Scientist: The target is an ORF6C domain-containing protein from an Anaerolineales bacterium, possibly just one domain of it. Its sequence is: MDSIEQRLSPRESVTPDQASQISQAVKTVAIALGKQTQRSEFGAVYGELYRKFGITSYKLMPASRFKESMQFLTEWYRSLTGSDEIPF

The binder is a nanobody, numbered sequentially rather than by an antibody scheme, and it starts as: QVQLQESGGGLVEAGGSLRLSCLGSGLFDTLLATGWFRQAPGKEREFVASIWSVDDKTNYADSVKGRFTISRDNAKNTVYLQMSSLKPEDTAVYYCAGKRWGKPPVWGQGTQVTVSS

Co-folded model of the target and the binder:
Amino acid sequence: MDSIEQRLSPRESVTPDQASQISQAVKTVAIALGKQTQRSEFGAVYGELYRKFGITSYKLMPASRFKESMQFLTEWYRSLTGSDEIPF
Amino acid sequence: QVQLQESGGGLVEAGGSLRLSCLGSGLFDTLLATGWFRQAPGKEREFVASIWSVDDKTNYADSVKGRFTISRDNAKNTVYLQMSSLKPEDTAVYYCAGKRWGKPPVWGQGTQVTVSS
Repeated sequence: MDSIEQRLSPRESVTPDQASQISQAVKTVAIALGKQTQRSEFGAVYGELYRKFGITSYKLMPASRFKESMQFLTEWYRSLTGSDEIPF
Repeated sequence: QVQLQESGGGLVEAGGSLRLSCLGSGLFDTLLATGWFRQAPGKEREFVASIWSVDDKTNYADSVKGRFTISRDNAKNTVYLQMSSLKPEDTAVYYCAGKRWGKPPVWGQGTQVTVSS
């Protein structure tokens, strides 16, 4: 039936597994940010992600930008925990 | 799911060198960082070195700076620990660990390094 190749428009957005990874990374960043600001920061982190990637939901992240989104969230996390932070 | 397997441990004389490997499988690319820890008999597990997946930035425990080098080979899903100028106090079981987003770290089973005088 359908080819698994790139001809399918439904592949423009991330898979459910990729979406789950984005949401887990957002939560991790939000918790780290919230420790610094002493408030809940989930909306702020989702909002910044949405603004940077031009999306209205993390499930709508273009599949082609999935890696970039994870790199963005990784760099944000590290900026909150310091460059000399032991990541574990 | 991610699985980690260490290799390269063994017996080496003081002043010698040894390279440890940490082979990742599964969703290895989803780790935000990989690191090495060690545990000597009767001691707590301690941090040795880490490397960030995004840019390969490294951190080292003070006790190993200048002697150990952590590196990554993405094509082989492997993180290395090059150990040089080994001392008897480096004797320990060395563990590879991978930091995951929103989940506990994943750990390998460890590889023994023994440094004789």

Where does it sit?

Colleague: Every structure and binding outcome here is a computed prediction, with nothing measured experimentally. The site spans two helical stretches of the target, Gln21 to Val29 and Lys67 to Arg78, and a tail ending in Pro87 and Phe88. The binder's Trp101, in CDR3, touches both stretches, while Trp52, in CDR2, meets the second stretch and the tail. Its Phe37, Ala97, Lys99 and Pro105 gather around the target's Phe88.

Scientist: Call the best design so far the parent. What happens with aspartate in place of its Asn59 and asparagine in place of Lys99?

Colleague: Predicted affinity falls. In CDR2, Asn59 rests against the target's Asp84, which aspartate hardly reaches, perhaps because like charges repel. In CDR3, Asn99 gains a hydrogen bond to the backbone of target Pro87 but loses lysine's contact with target Tyr77. Either substitution could be responsible.

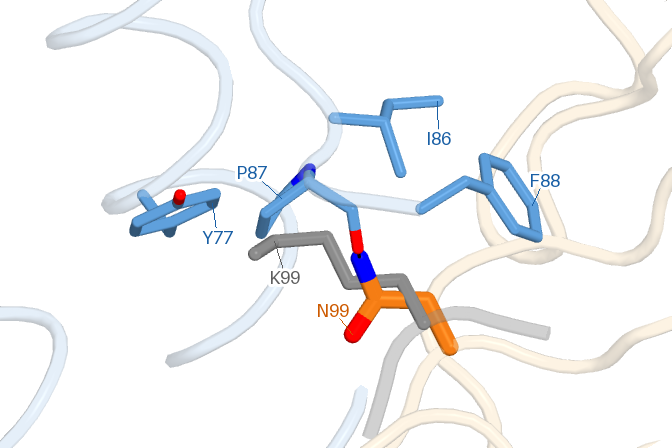
Asparagine (orange) in place of Lys99 (gray), with target Tyr77, Pro87 and Phe88 in blue. In every panel, a dashed line is a polar contact in that particular model; the description keeps to bonds found in a majority of the models.

Scientist: How about leucine in place of Trp52 and threonine in place of Asn59?

Colleague: The pair is predicted to impair binding severely. Trp52 spreads across the target's Thr74, Tyr77, Arg78 and Pro87, a surface leucine is probably too small to cover. The variant cannot be placed reliably, so its contacts are unknown, and threonine may contribute too.

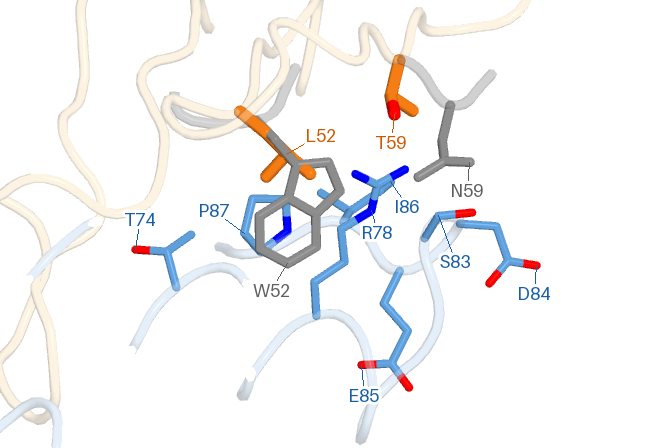
Leucine in place of Trp52 and threonine in place of Asn59, with target Thr74, Arg78, Asp84 and Pro87.

Scientist: And asparagine in place of Asp55, with arginine in place of Lys103?

Colleague: Predicted affinity drops. Asn55, in CDR2, still touches the target's Arg78 but lacks the charge for aspartate's salt bridge. Position 103 only grazes the target with either side chain. A few contacts appear elsewhere, but the binder's Gly102 loses its backbone hydrogen bond to target Thr28, and the lost polar interactions may outweigh those gains.

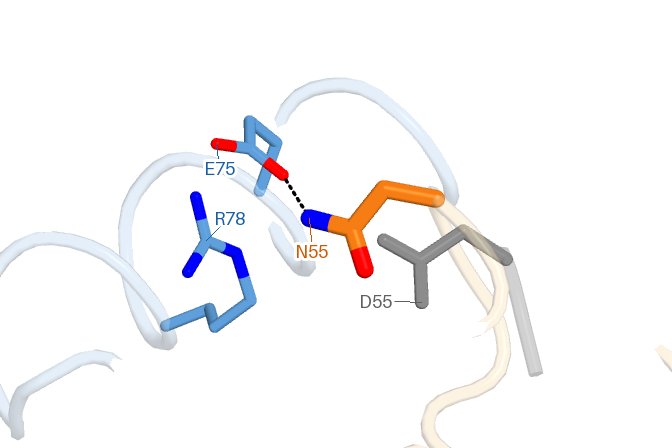
Asparagine in place of Asp55, with target Glu75 and Arg78.

Scientist: What does glutamine in place of Gly102 do?

Colleague: Predicted affinity is essentially unchanged. Glycine hydrogen-bonds to the target's Thr28 through its backbone; glutamine also bonds to Thr28 and lies against target Gln24 and Lys27. The extra contact brings no clear benefit, possibly because ordering a flexible side chain has a cost. The starting design remains the parent.

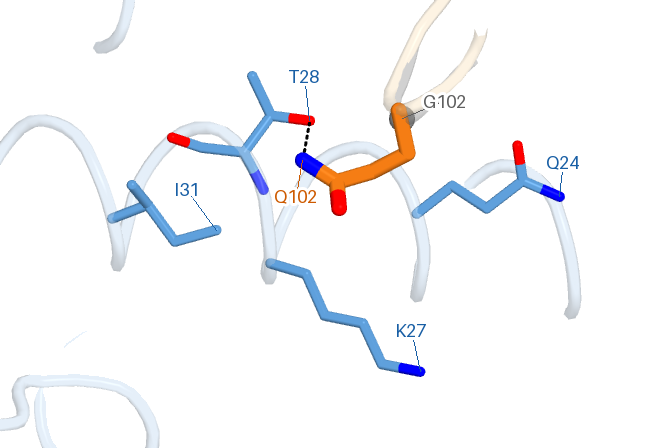
Glutamine in place of Gly102, with target Gln24, Lys27 and Thr28.

Scientist: What about glutamine in place of Ser50 and valine in place of Asp55?

Colleague: These CDR2 substitutions are predicted to improve binding, and both enter the parent. Val55 trades the salt bridge for packing against the target's Gln71, Thr74 and Glu75. The binder's Val54 gains a backbone hydrogen bond to target Gln71, and its Lys57 now meets target Arg78. Valine may fit the helix better while removing a negative charge near Glu75. Gln50, like serine, only brushes the tail, though its contribution cannot be separated.

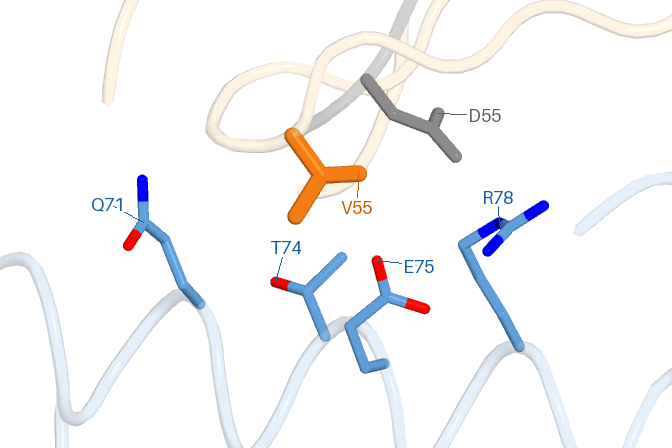
Valine in place of Asp55, with target Gln71, Thr74, Glu75 and Arg78.

Scientist: Take leucine in place of Asn59, serine in place of Ala97 and methionine in place of Gly102.

Colleague: Predicted affinity falls sharply, leaving no trustworthy pose. In this parent, Asn59 hydrogen-bonds to the backbone of target Ser83, which leucine's side chain cannot do. Serine adds polarity near target Phe88, and methionine adds bulk near target Thr28. Any of these might matter.

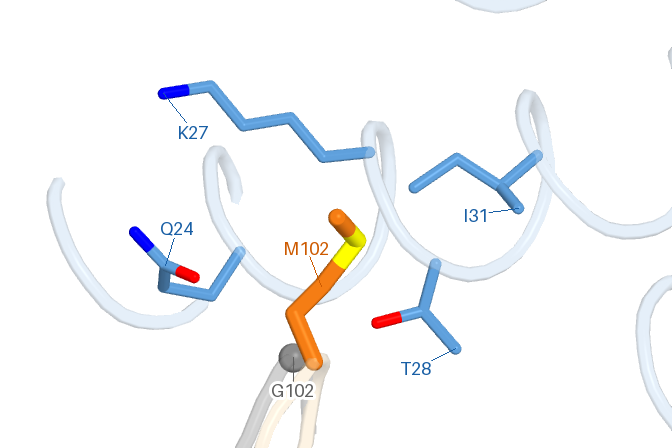
Methionine in place of Gly102, laid onto the parent's pose, with target Gln24, Lys27 and Thr28.

Scientist: What follows from leucine in place of Ala33 and tyrosine in place of Trp52?

Colleague: A large fall in predicted affinity. Tyrosine is aromatic, but may not reproduce tryptophan's broad contact with the target's Thr74, Tyr77 and Arg78. Leucine enlarges a CDR1 residue that just grazes target Phe88. With the variant's position uncertain, the contacts cannot settle the cause.

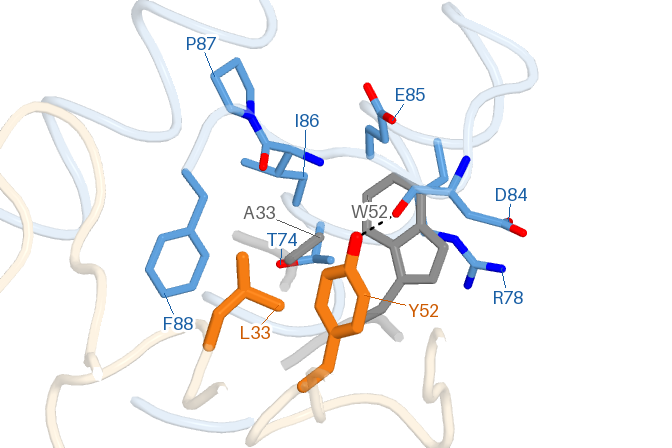
Tyrosine in place of Trp52 and leucine in place of Ala33, with target Thr74, Arg78 and Phe88.

Scientist: And arginine in place of Leu32?

Colleague: That alone is predicted to impair binding greatly. Leu32, in CDR1, lies against the target's Tyr77, and the variant has no dependable placement. Presumably this spot suits a compact hydrophobic group better than a long, charged one.

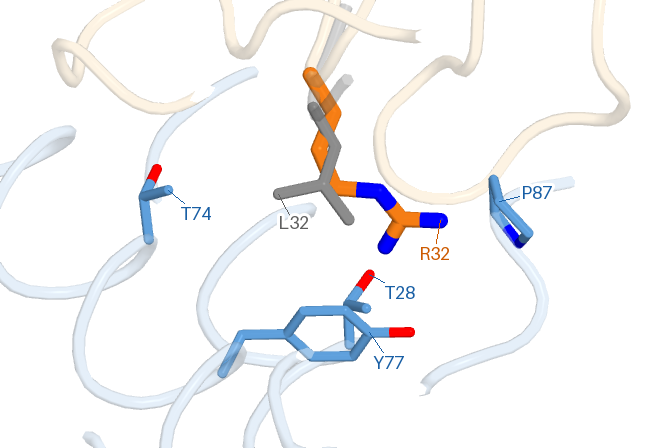
Arginine in place of Leu32, with target Thr74 and Tyr77.

Scientist: How do methionine in place of Lys99 and tyrosine in place of Trp101 fare?

Colleague: Predicted affinity falls steeply, and the new contacts cannot be resolved. Trp101 links the target's Gln24, Ala25 and Thr28 with its Met70 and Thr74, a space tyrosine may fill poorly. Methionine keeps much of lysine's length but removes the charge beside target Pro87 and Phe88. Neither effect is isolated.

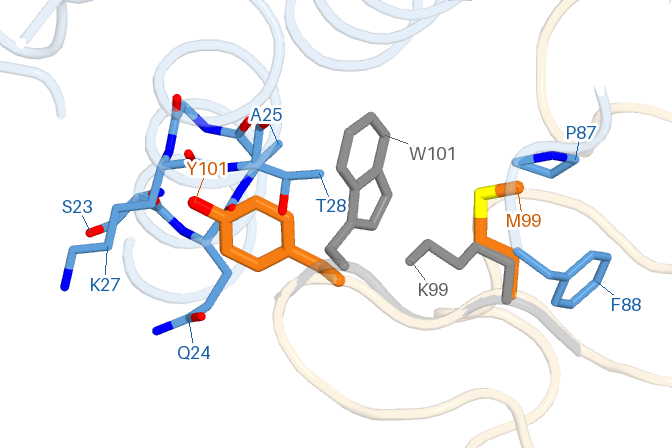
Tyrosine in place of Trp101 and methionine in place of Lys99, laid onto the parent's pose, with target Gln24, Thr28, Pro87 and Phe88.

Scientist: Consider lysine in place of Ala33, proline in place of Ala97 and serine in place of Gly102.

Colleague: Predicted affinity rises, and this variant becomes the parent. Both alanines scarcely reach the target's Phe88, whereas Lys33 and Pro97 sit against it. Lysine's methylene groups and proline's ring plausibly enclose that aromatic residue more fully. Ser102 keeps the backbone hydrogen bond to target Thr28 and adds contact with target Lys27, while the binder's framework Phe47 meets target Glu85. No single substitution can claim the gain.

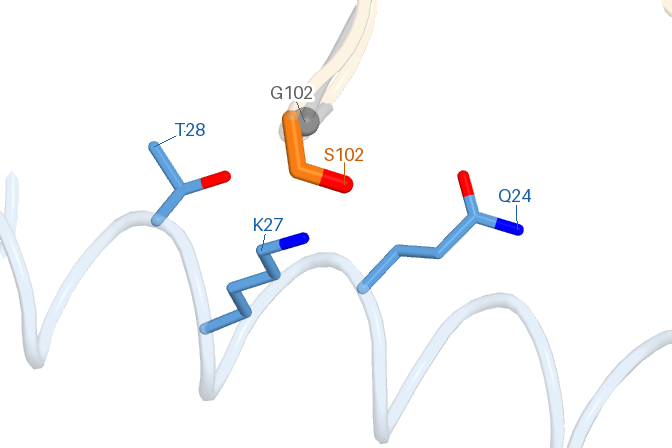
Serine in place of Gly102, with target Gln24, Lys27 and Thr28.

Scientist: What about aspartate in place of Leu32 and serine in place of Lys99?

Colleague: They are predicted to impair binding heavily, and no credible pose emerges. Leu32 now touches the target's Thr74 and Tyr77, where burying a carboxylate would probably be costly, in keeping with the arginine result. Serine may also be too short to replace lysine against target Phe88.

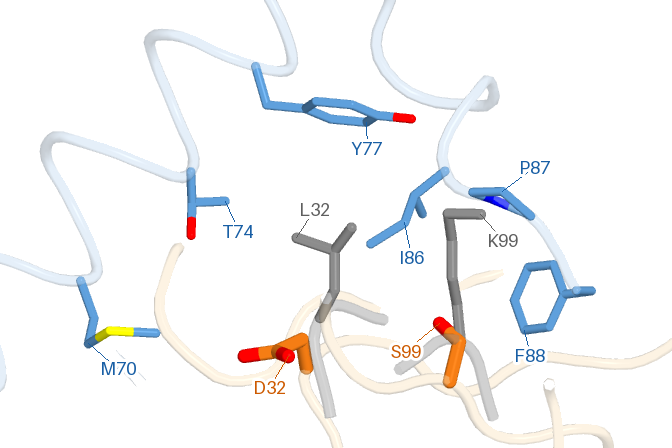
Serine in place of Lys99 and aspartate in place of Leu32, with target Thr74, Tyr77 and Phe88.

Scientist: And valine in place of Ser102?

Colleague: It is predicted to improve binding and is carried forward. Valine keeps serine's contact with target Lys27 and adds target Gln24. The backbone hydrogen bond to target Thr28 passes from position 102 to the binder's Trp101, while Phe47 loses target Glu85. Glutamine reached Gln24 and Lys27 without benefit in an earlier parent, so the advantage may lie in a compact, nonpolar fit against their hydrocarbon portions.

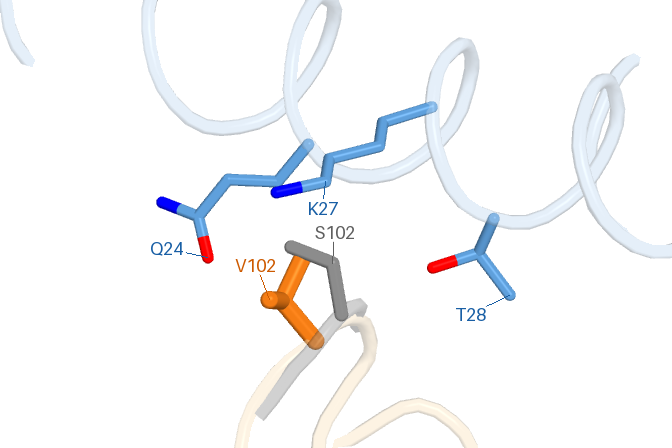
Valine in place of Ser102, with target Gln24, Lys27 and Thr28.

Scientist: What comes of methionine in place of Gly35 and arginine in place of Trp52?

Colleague: Predicted affinity falls far below the parent's. There is no reliable pose, but arginine would replace a broad ring with a positive charge beside the target's Arg78. Gly35, in CDR1, lies at the edge of target Phe88, where methionine might cause crowding.

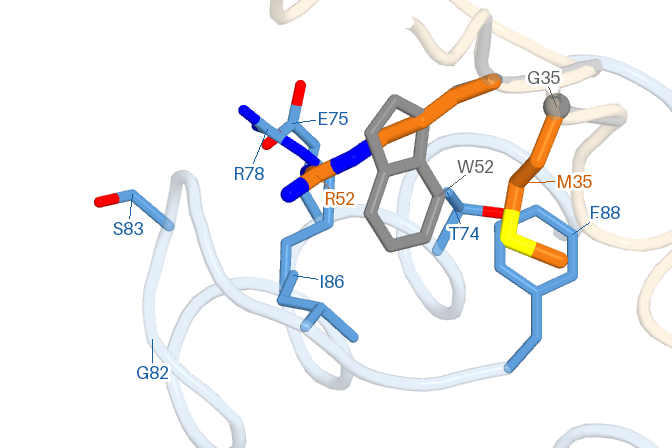
Arginine in place of Trp52 and methionine in place of Gly35, laid onto the parent's pose, with target Thr74, Arg78 and Phe88.

Scientist: Now tyrosine in place of Lys33, phenylalanine in place of Gln50 and tryptophan in place of Pro105?

Colleague: Together they are predicted to impair binding drastically. All three parent residues already contact the target's Phe88, so three aromatic replacements could overfill the space around it. That remains an inference, since the variant's placement is uncertain.

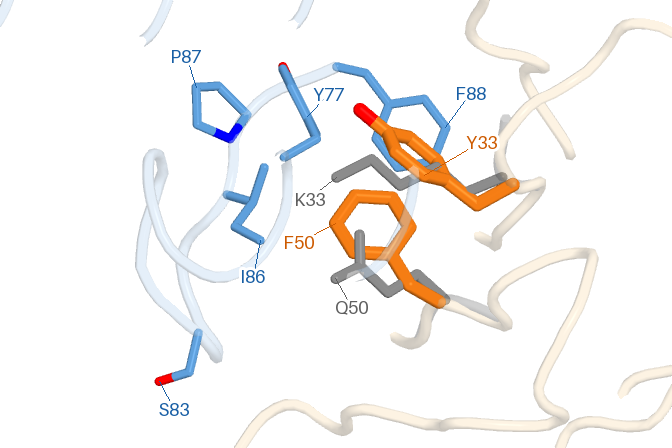
Tyrosine in place of Lys33 and phenylalanine in place of Gln50, laid onto the parent's pose, with target Tyr77, Pro87 and Phe88.

Scientist: What does leucine in place of Trp101 do?

Colleague: Predicted affinity plunges, with no convincing pose. Here Trp101 reaches the target's Gln24, Ala25 and Thr28 on one side and Met70, Thr74 and Tyr77 on the other. Leucine is also hydrophobic, so the indole's size and flat shape seem to matter.

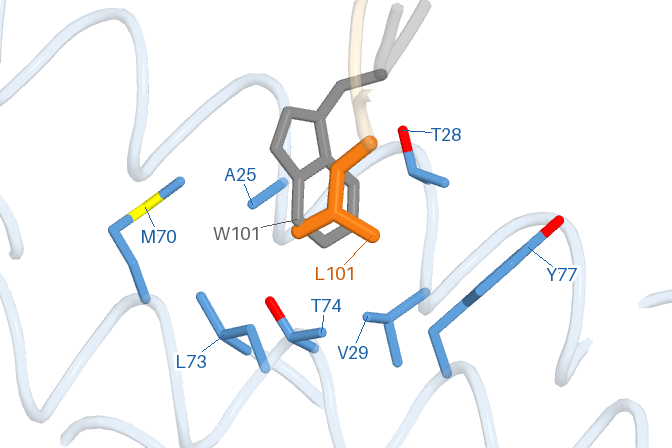
Leucine in place of Trp101, with target Ala25, Thr28, Met70, Thr74 and Tyr77.

Scientist: And aspartate in place of Trp52?

Colleague: It is predicted to impair binding severely, and the complex is left undefined. Aspartate offers little surface to the target's Thr74, Tyr77 and Arg78, and any attraction to that arginine apparently cannot compensate. This single substitution supports the importance of Trp52, which the paired ones only suggest.

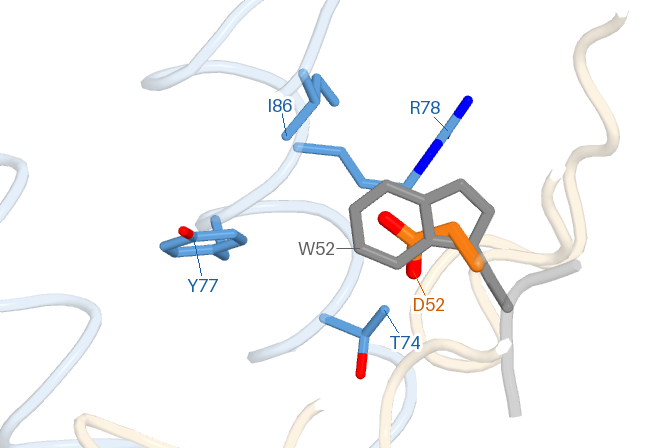
Aspartate in place of Trp52, laid onto the parent's pose, with target Thr74, Tyr77 and Arg78.

Scientist: How about isoleucine in place of Val55?

Colleague: Predicted affinity stays about level, so the parent keeps valine. Both branched side chains meet the target's Gln71, Thr74 and Glu75, and the extra carbon finds no new partner. The binder's Lys57 also comes close to the like charge of target Arg78, with unclear effect.

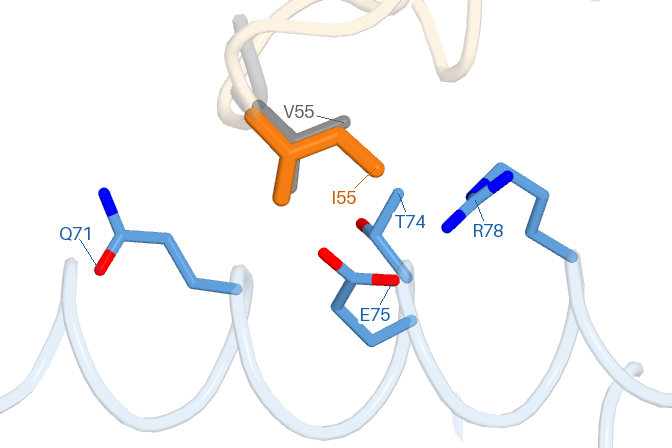
Isoleucine in place of Val55, with target Gln71, Thr74, Glu75 and Arg78.

Scientist: What about arginine in place of Gly35?

Colleague: Predicted affinity falls a long way. Glycine hardly touches the target's Phe88, yet its lack of a side chain may leave room for that ring or for neighboring binder residues. Crowding would fit the methionine variant too, although neither gives a pose reliable enough to confirm it.

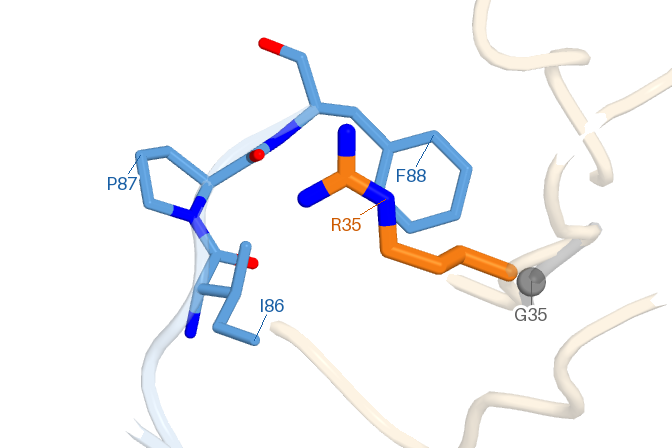
Arginine in place of Gly35, with target Ile86, Pro87 and Phe88.

Scientist: Which design is best overall?

Colleague: The one carrying Lys33, Gln50, Val55, Pro97 and Val102. Its predicted binding is far better than the starting design's, and its interface is modelled with confidence. Its sequence is: QVQLQESGGGLVEAGGSLRLSCLGSGLFDTLLKTGWFRQAPGKEREFVAQIWSVVDKTNYADSVKGRFTISRDNAKNTVYLQMSSLKPEDTAVYYCPGKRWVKPPVWGQGTQVTVSS

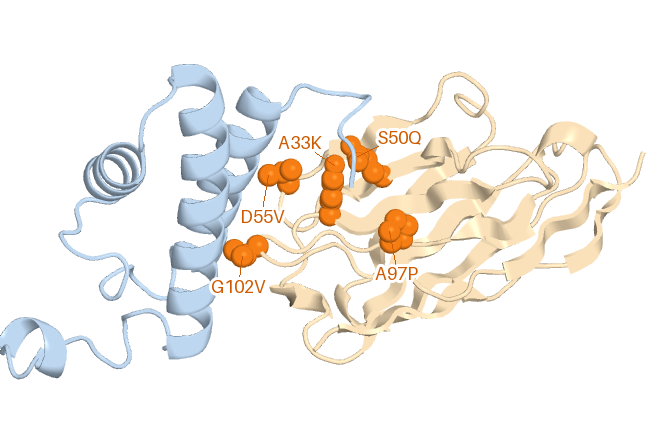
The whole final complex, with the target pale blue, the binder pale orange and side chains that differ from the start as orange spheres.

Scientist: So what does this target want from a binder?

Colleague: The predictions favor broad tryptophan rings at binder positions 52 and 101, with leucine at 32, all meeting the target's Tyr77 and covering the helical surface around it. Beside them, they favor branched hydrophobic residues: valine or isoleucine at 55 and valine at 102, with a CDR3 backbone hydrogen bond to target Thr28.

Around the target's Phe88, they favor a snug enclosure of Lys33, Phe37, Gln50, Pro97, Lys99 and Pro105, while Asn59 hydrogen-bonds to target Asp84. That evidence comes from contacts and combined substitutions, so the individual preferences are less certain. The predictions argue against replacing either tryptophan, putting a charge at 32, adding a large side chain at 35, or introducing several aromatic rings at once around the target's Phe88.